Designing a minibinder against an archaeal HEPN domain-containing protein

Target, a HEPN domain-containing protein from Archaea: MNIEQCLEQGLLVKAKAELEKAKSSIEMARHKLELAEAEFDHGLFESAVISSYASMFHSARALLFKDGFKERSHFAVYVYVNEEYSARLERKYLNEFNSLRLQRHELMYGLERNAEVQESSADTTIKMAKGFLEAVKKMLQENNSKRKKTI

Starting binder: SSAALAAAISAALSEFRSIIKEFRAELKKILAAAGEDDDDDDDDDRDVDDAMMLVIKYTSGPKREYYKKLIDRYLQLEQFLLKHNDDDDDDDDQ

All structures here were modelled, and every effect on binding is a prediction, not a measurement.

1. The first step combined D45S, L75F and D89N. The binder's Leu75, in helix 3, rested against target His105, while in its loops Asp45 grazed target Arg72 and Asp89 had no lasting partner. Predicted binding was weaker, so the starting design remained the reference. Phe75 reached target Leu102 as well as His105, but helix 2 lost contacts with target Tyr109, suggesting that the ring may have crowded its surroundings.

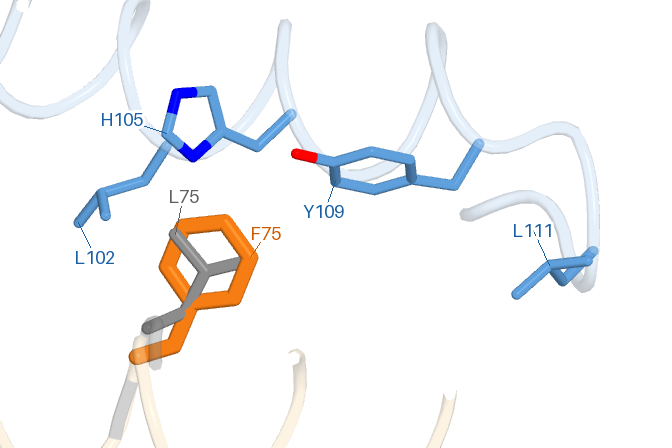
L75F with target Leu102, His105, Tyr109 and Leu111, showing the old side chain in gray, the new in orange and target residues in blue. Here and below, any dashes link polar atoms that lie close in one sampled model; some don't hold up in repeat predictions, and the text doesn't count them.

2. D47W and D49Y replaced acids with aromatic rings. Loop residue Asp47 lay against target Arg72 and Ser73. Asp49, in helix 2, formed a salt bridge with target Arg104 and hydrogen bonds with His105 and the His74 backbone. The variant came out far behind in the prediction and could not be placed reliably on the target. Tyrosine probably could not reproduce the compact polar network of Asp49, although the tryptophan may have contributed.

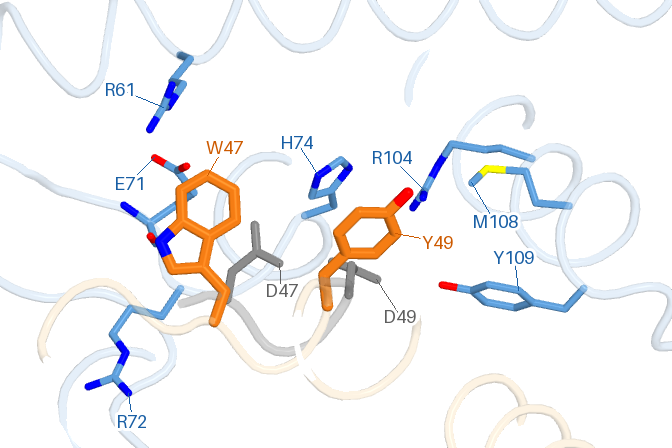
D47W and D49Y laid onto the reference pose, near target Glu71, Arg72, His74 and Arg104.

3. Next came the loop replacements D47S and N85P. The binder's Asp47 sat near the negatively charged target Glu71, and its Asn85 hydrogen-bonded to the backbone of target Met1. Predicted binding was stronger, and both entered the reference. Ser47 still touched target Arg72, and Pro85 lay against Met1 without the hydrogen bond. Relief of charge repulsion is a plausible reason, though neither replacement was tested alone.

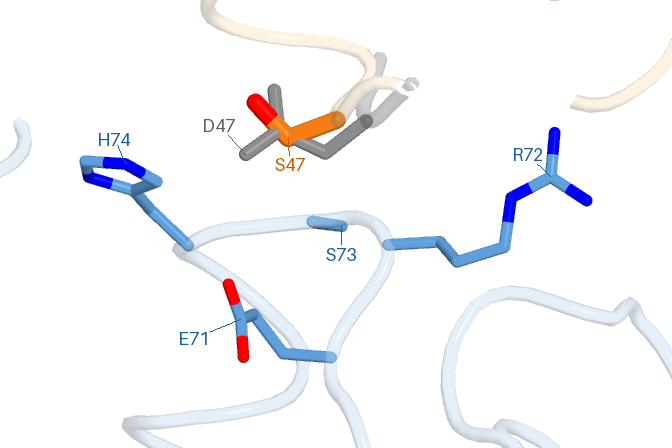
D47S beside target Glu71, Arg72, Ser73 and His74.

4. F16K and M52R introduced positive charges. In helix 1, Phe16 nestled among target Met1, Leu11 and Phe75, while Met52 in helix 2 only brushed target His105 and Tyr109. The pair was computed to be strongly unfavorable and was dropped. No dependable binding arrangement emerged, possibly because burying a charged lysine in that nonpolar patch is costly.

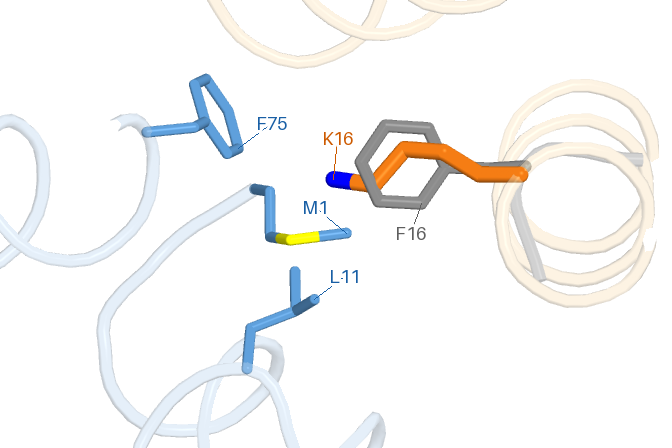
F16K laid onto the reference pose, with target Met1, Leu11 and Phe75.

5. This step joined F16H, M53F and P85D. The binder's Phe16 occupied the same nonpolar patch, its Met53 lay against target Met108 and Tyr109, and its Pro85 touched target Met1. The variant came out ahead in the prediction and became the reference. His16 retained contact with target Leu11, and Asp85 with Met1. Phe53 kept the methionine's partners and made a backbone hydrogen bond to target Tyr109, whose own backbone now bonded to binder Lys68. A better fit around that tyrosine may explain the gain.

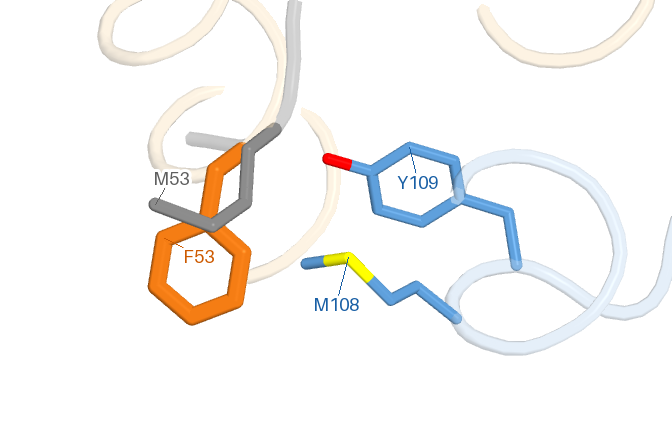
M53F with target Met108 and Tyr109.

6. I56H was paired with E78Y. Ile56, in helix 2, leaned on target Tyr109, while Glu78, in helix 3, touched target Phe75 and formed a salt bridge with Arg101. Predicted binding was much weaker, and the reference stood. The binder's placement became uncertain, but losing the charge pair and making a nonpolar contact more polar could both have mattered.

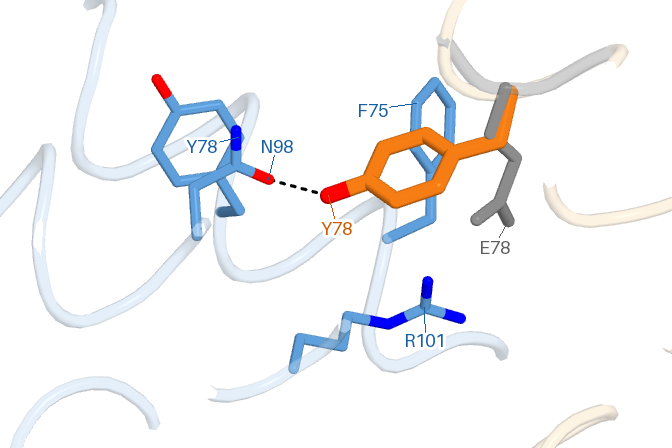
E78Y with target Phe75, Tyr78, Asn98 and Arg101.

7. D44E and E78L followed. Loop residue Asp44 made a backbone hydrogen bond to target Arg72, and binder Glu78 paired with target Arg101. This combination fell far behind in the prediction. Glu44 preserved its bond, whereas Leu78 kept only the contact with target Phe75, and binder Asp49 lost its salt bridge to target Arg104. Leaving Arg101 without its polar partner was a likely cost.

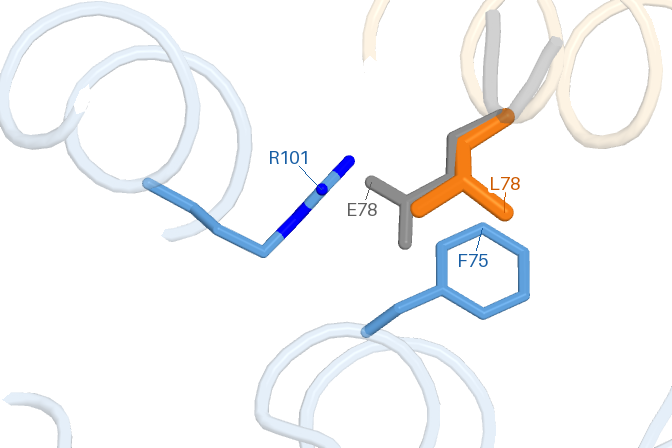
E78L beside target Phe75 and Arg101.

8. D44N, M52F and L82Q came together. Leu82, in helix 3, sat against target Phe75 and Tyr78, binder Asp44 bonded to target Arg72, and binder Met52 skimmed target His105 and Tyr109. The set was computed to be highly unfavorable. Neither Asn44 nor Phe52 held a stable contact, and Gln82 exchanged target Tyr78 for a hydrogen bond to Asn98. That bond apparently could not offset the lost nonpolar and loop contacts.

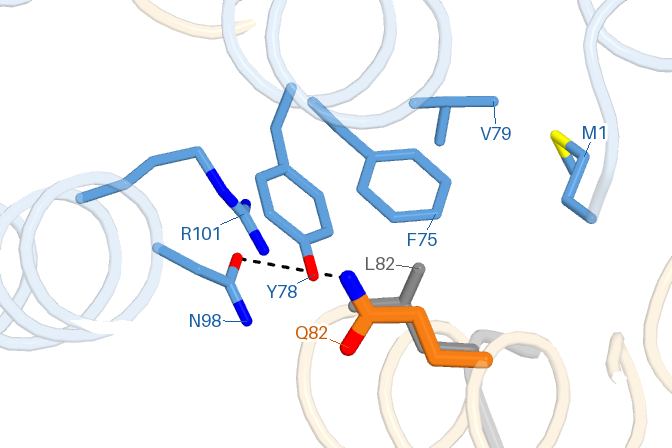
L82Q with target Phe75, Tyr78, Val79 and Asn98.

9. The next replacements were E78Q, Q79E and D85P. On the binder, Glu78 held its salt bridge to target Arg101, Gln79 touched target Leu102, and Asp85 touched target Met1. Predicted binding was stronger, making this the new reference. Gln78 stayed against target Phe75 and hydrogen-bonded to Arg101, suggesting that a neutral polar partner sufficed. Glu79 and Pro85 made only glancing contacts, while helix 1 rearranged its contacts with the target's N-terminal residues. These changes did not single out a cause for the gain.

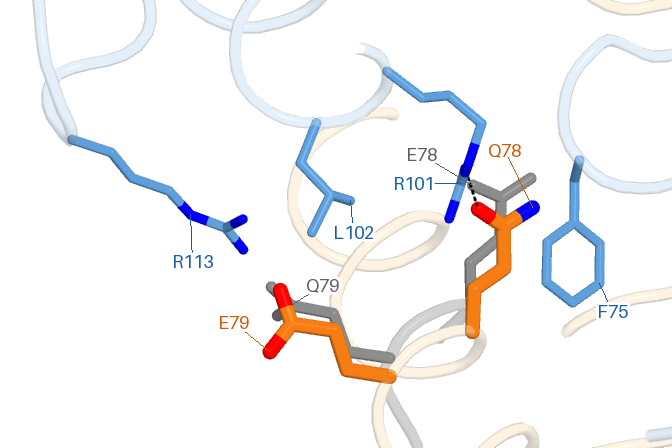
E78Q and Q79E with target Phe75, Arg101, Leu102 and Arg113.

10. I9V and R17A altered helix 1, alongside D45K in the loop. The binder's Ile9 had no regular partner, its Arg17 touched target Gln9, and its Asp45 by now formed a salt bridge with target Arg72. Predicted binding was essentially unchanged, and the reference was kept. Ala17 and Lys45 still touched the same target residues. Binder Asp42 took over from Asp44 in making a backbone bond to Arg72, so the loop may have adapted.

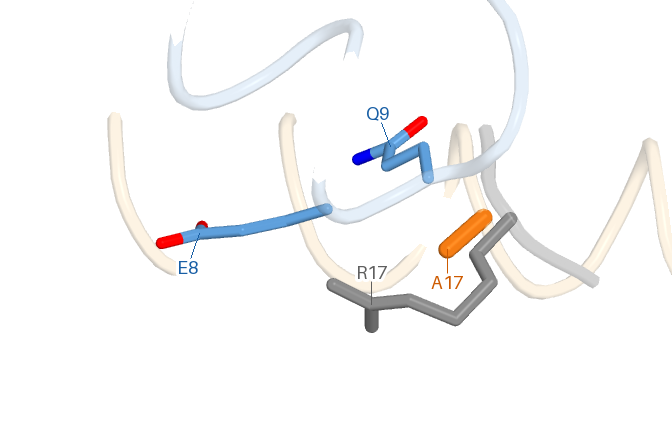
R17A near target Glu8 and Gln9.

11. R17K accompanied L82F. Binder Arg17 lay against target Gln9, and binder Leu82 against target Phe75 and Tyr78. The variant came out far behind in the prediction. Phe82 added target Val79 to its partners, but Lys17 scarcely reached Gln9, and helix 1 lost contacts with target Met1, Leu11 and Phe75. The larger ring may have gained local contact by displacing the neighbouring helix.

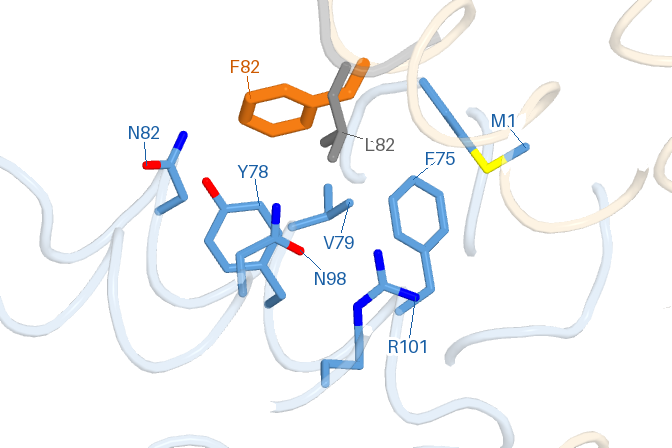
L82F with target Met1, Phe75, Tyr78 and Val79.

12. D44K, D45K and I71D redistributed charge. Both loop aspartates engaged target Arg72, and Ile71, in helix 3, rested on target Tyr109. The changes were computed to be unfavorable. Lys44 had no persistent contact and Lys45 lost the salt bridge, although binder Asp43 gained one with target Lys70. Asp71 bonded to target His105 instead of covering Tyr109, which also lost its backbone bond to binder Lys68. A looser hold on that tyrosine plausibly contributed.

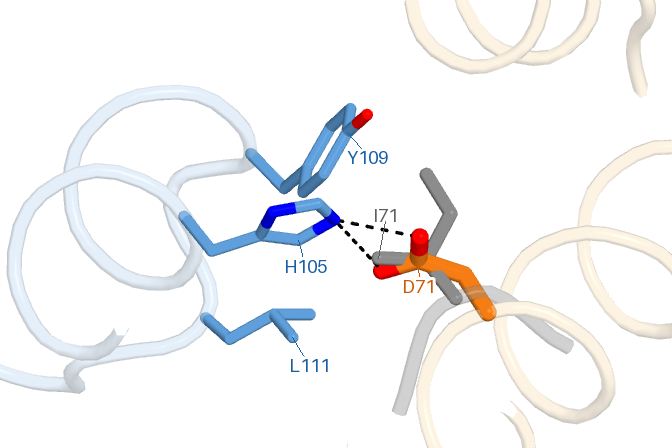
I71D with target His105, Tyr109 and Leu111.

13. L13N, D49Y and L82F spanned all three helices. The binder's Leu13 contacted target Met1, Gln5 and Gln9, its Asp49 bonded to target His74 and His105, and its Leu82 met target Phe75 and Tyr78. Predicted binding was far weaker, with no trustworthy placement from which to read contacts. D49Y and L82F had each appeared in an earlier large loss, so excess bulk was a reasonable suspect.

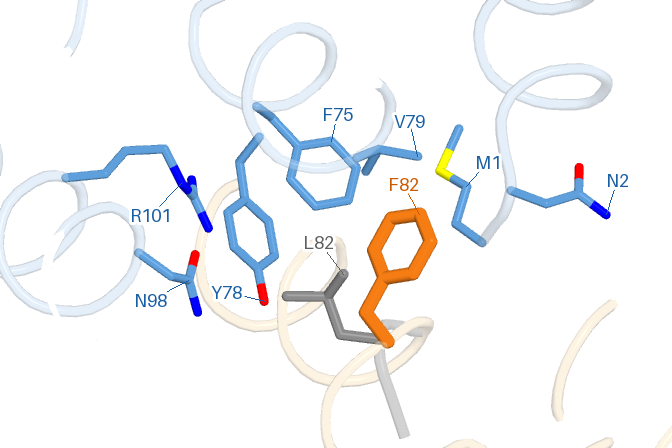
L82F laid onto the reference pose, near target Met1, Phe75, Tyr78 and Val79.

14. L75H, L81M and L82T replaced leucines in helix 3. Leu75 touched target Leu102 and His105, Leu81 shared a backbone hydrogen bond with target Met1, and Leu82 covered target Phe75 and Tyr78. The prediction put this variant far behind. His75 and Met81 retained their partners, but Thr82 lost Tyr78 and only grazed Met1 and Phe75. Threonine was probably too short and polar for that aromatic surface.

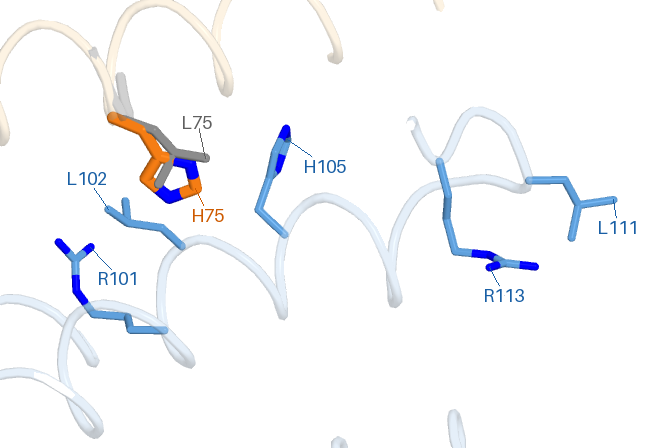
L75H with target Arg101, Leu102 and His105.

15. D44G, D49E and L81I were tried together. The binder's Asp44 bonded to target Arg72, its Asp49 to target His105 and the His74 backbone, and its Leu81 to target Met1. The result was computed to be strongly unfavorable. Glu49 kept the His74 bond and gained one to target Ser73, but no longer hydrogen-bonded to His105. Gly44 hardly reached Arg72, while Ile81 kept its contacts. The longer acid may have fitted poorly, and glycine may have loosened the loop.

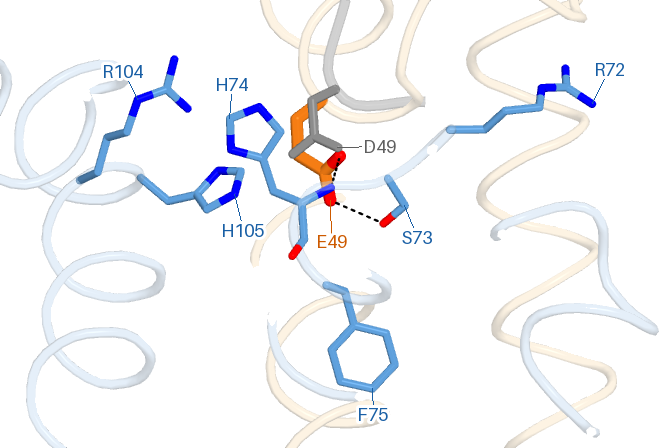
D49E with target Ser73, His74, Arg104 and His105.

16. L13V, Q78L and H84K were combined. Binder Leu13 contacted target Met1, Gln5 and Gln9, binder Gln78 bonded to target Arg101, and binder His84 brushed target Met1. Predicted binding was much weaker, leaving the reference in place. The new contacts could not be determined, but a leucine side chain cannot hydrogen-bond to Arg101, a possible cost shared with step 7.

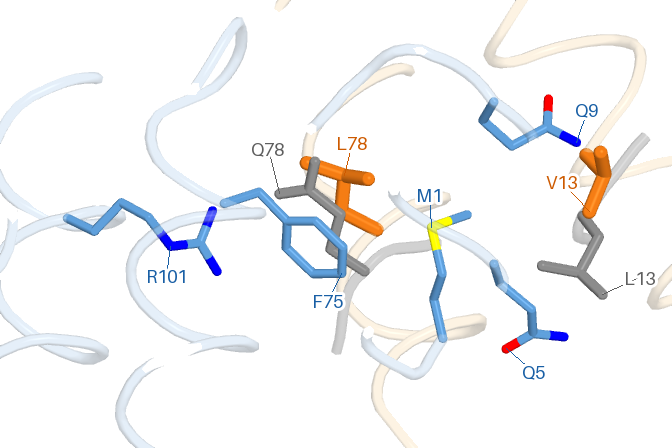
L13V and Q78L with target Met1, Gln5, Gln9, Phe75 and Arg101.

The best design was the reference from step 9, which came out far ahead of the start in the prediction and had a confidently modelled interface. It carried F16H, D47S, M53F, E78Q, Q79E and N85P.

Final binder: SSAALAAAISAALSEHRSIIKEFRAELKKILAAAGEDDDDDDDDDRSVDDAMFLVIKYTSGPKREYYKKLIDRYLQLQEFLLKHPDDDDDDDDQ

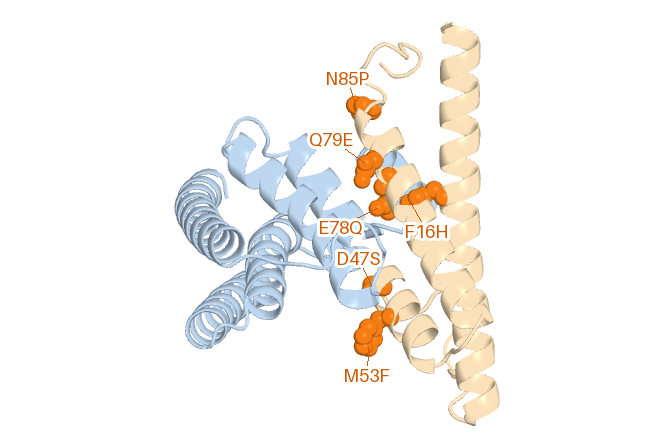
The whole final complex, with the target in pale blue, the binder in pale orange and side chains that differ from the start as orange spheres.

Because replacements always came in groups, the preferences of individual positions remain inferences. The predictions favored a short acid at binder position 49, bonding to target His74 and His105, and glutamine or glutamate at 78, facing target Arg101. Around these they favored nonpolar side chains: Leu82 on target Phe75 and Tyr78, Leu75 on target Leu102 and His105, Leu13 and Leu81 on target Met1, and Phe53, Ile56 and Ile71 around target Met108 and Tyr109. A ring suited position 16, and a small neutral residue suited 47, near target Glu71.

The predictions argued against designs with a longer side chain at binder position 49, leucine or tyrosine at 78, lysine at 16, aspartate at 71, or a polar or bulkier residue at 82. A new local contact was generally not enough when established contacts elsewhere were lost.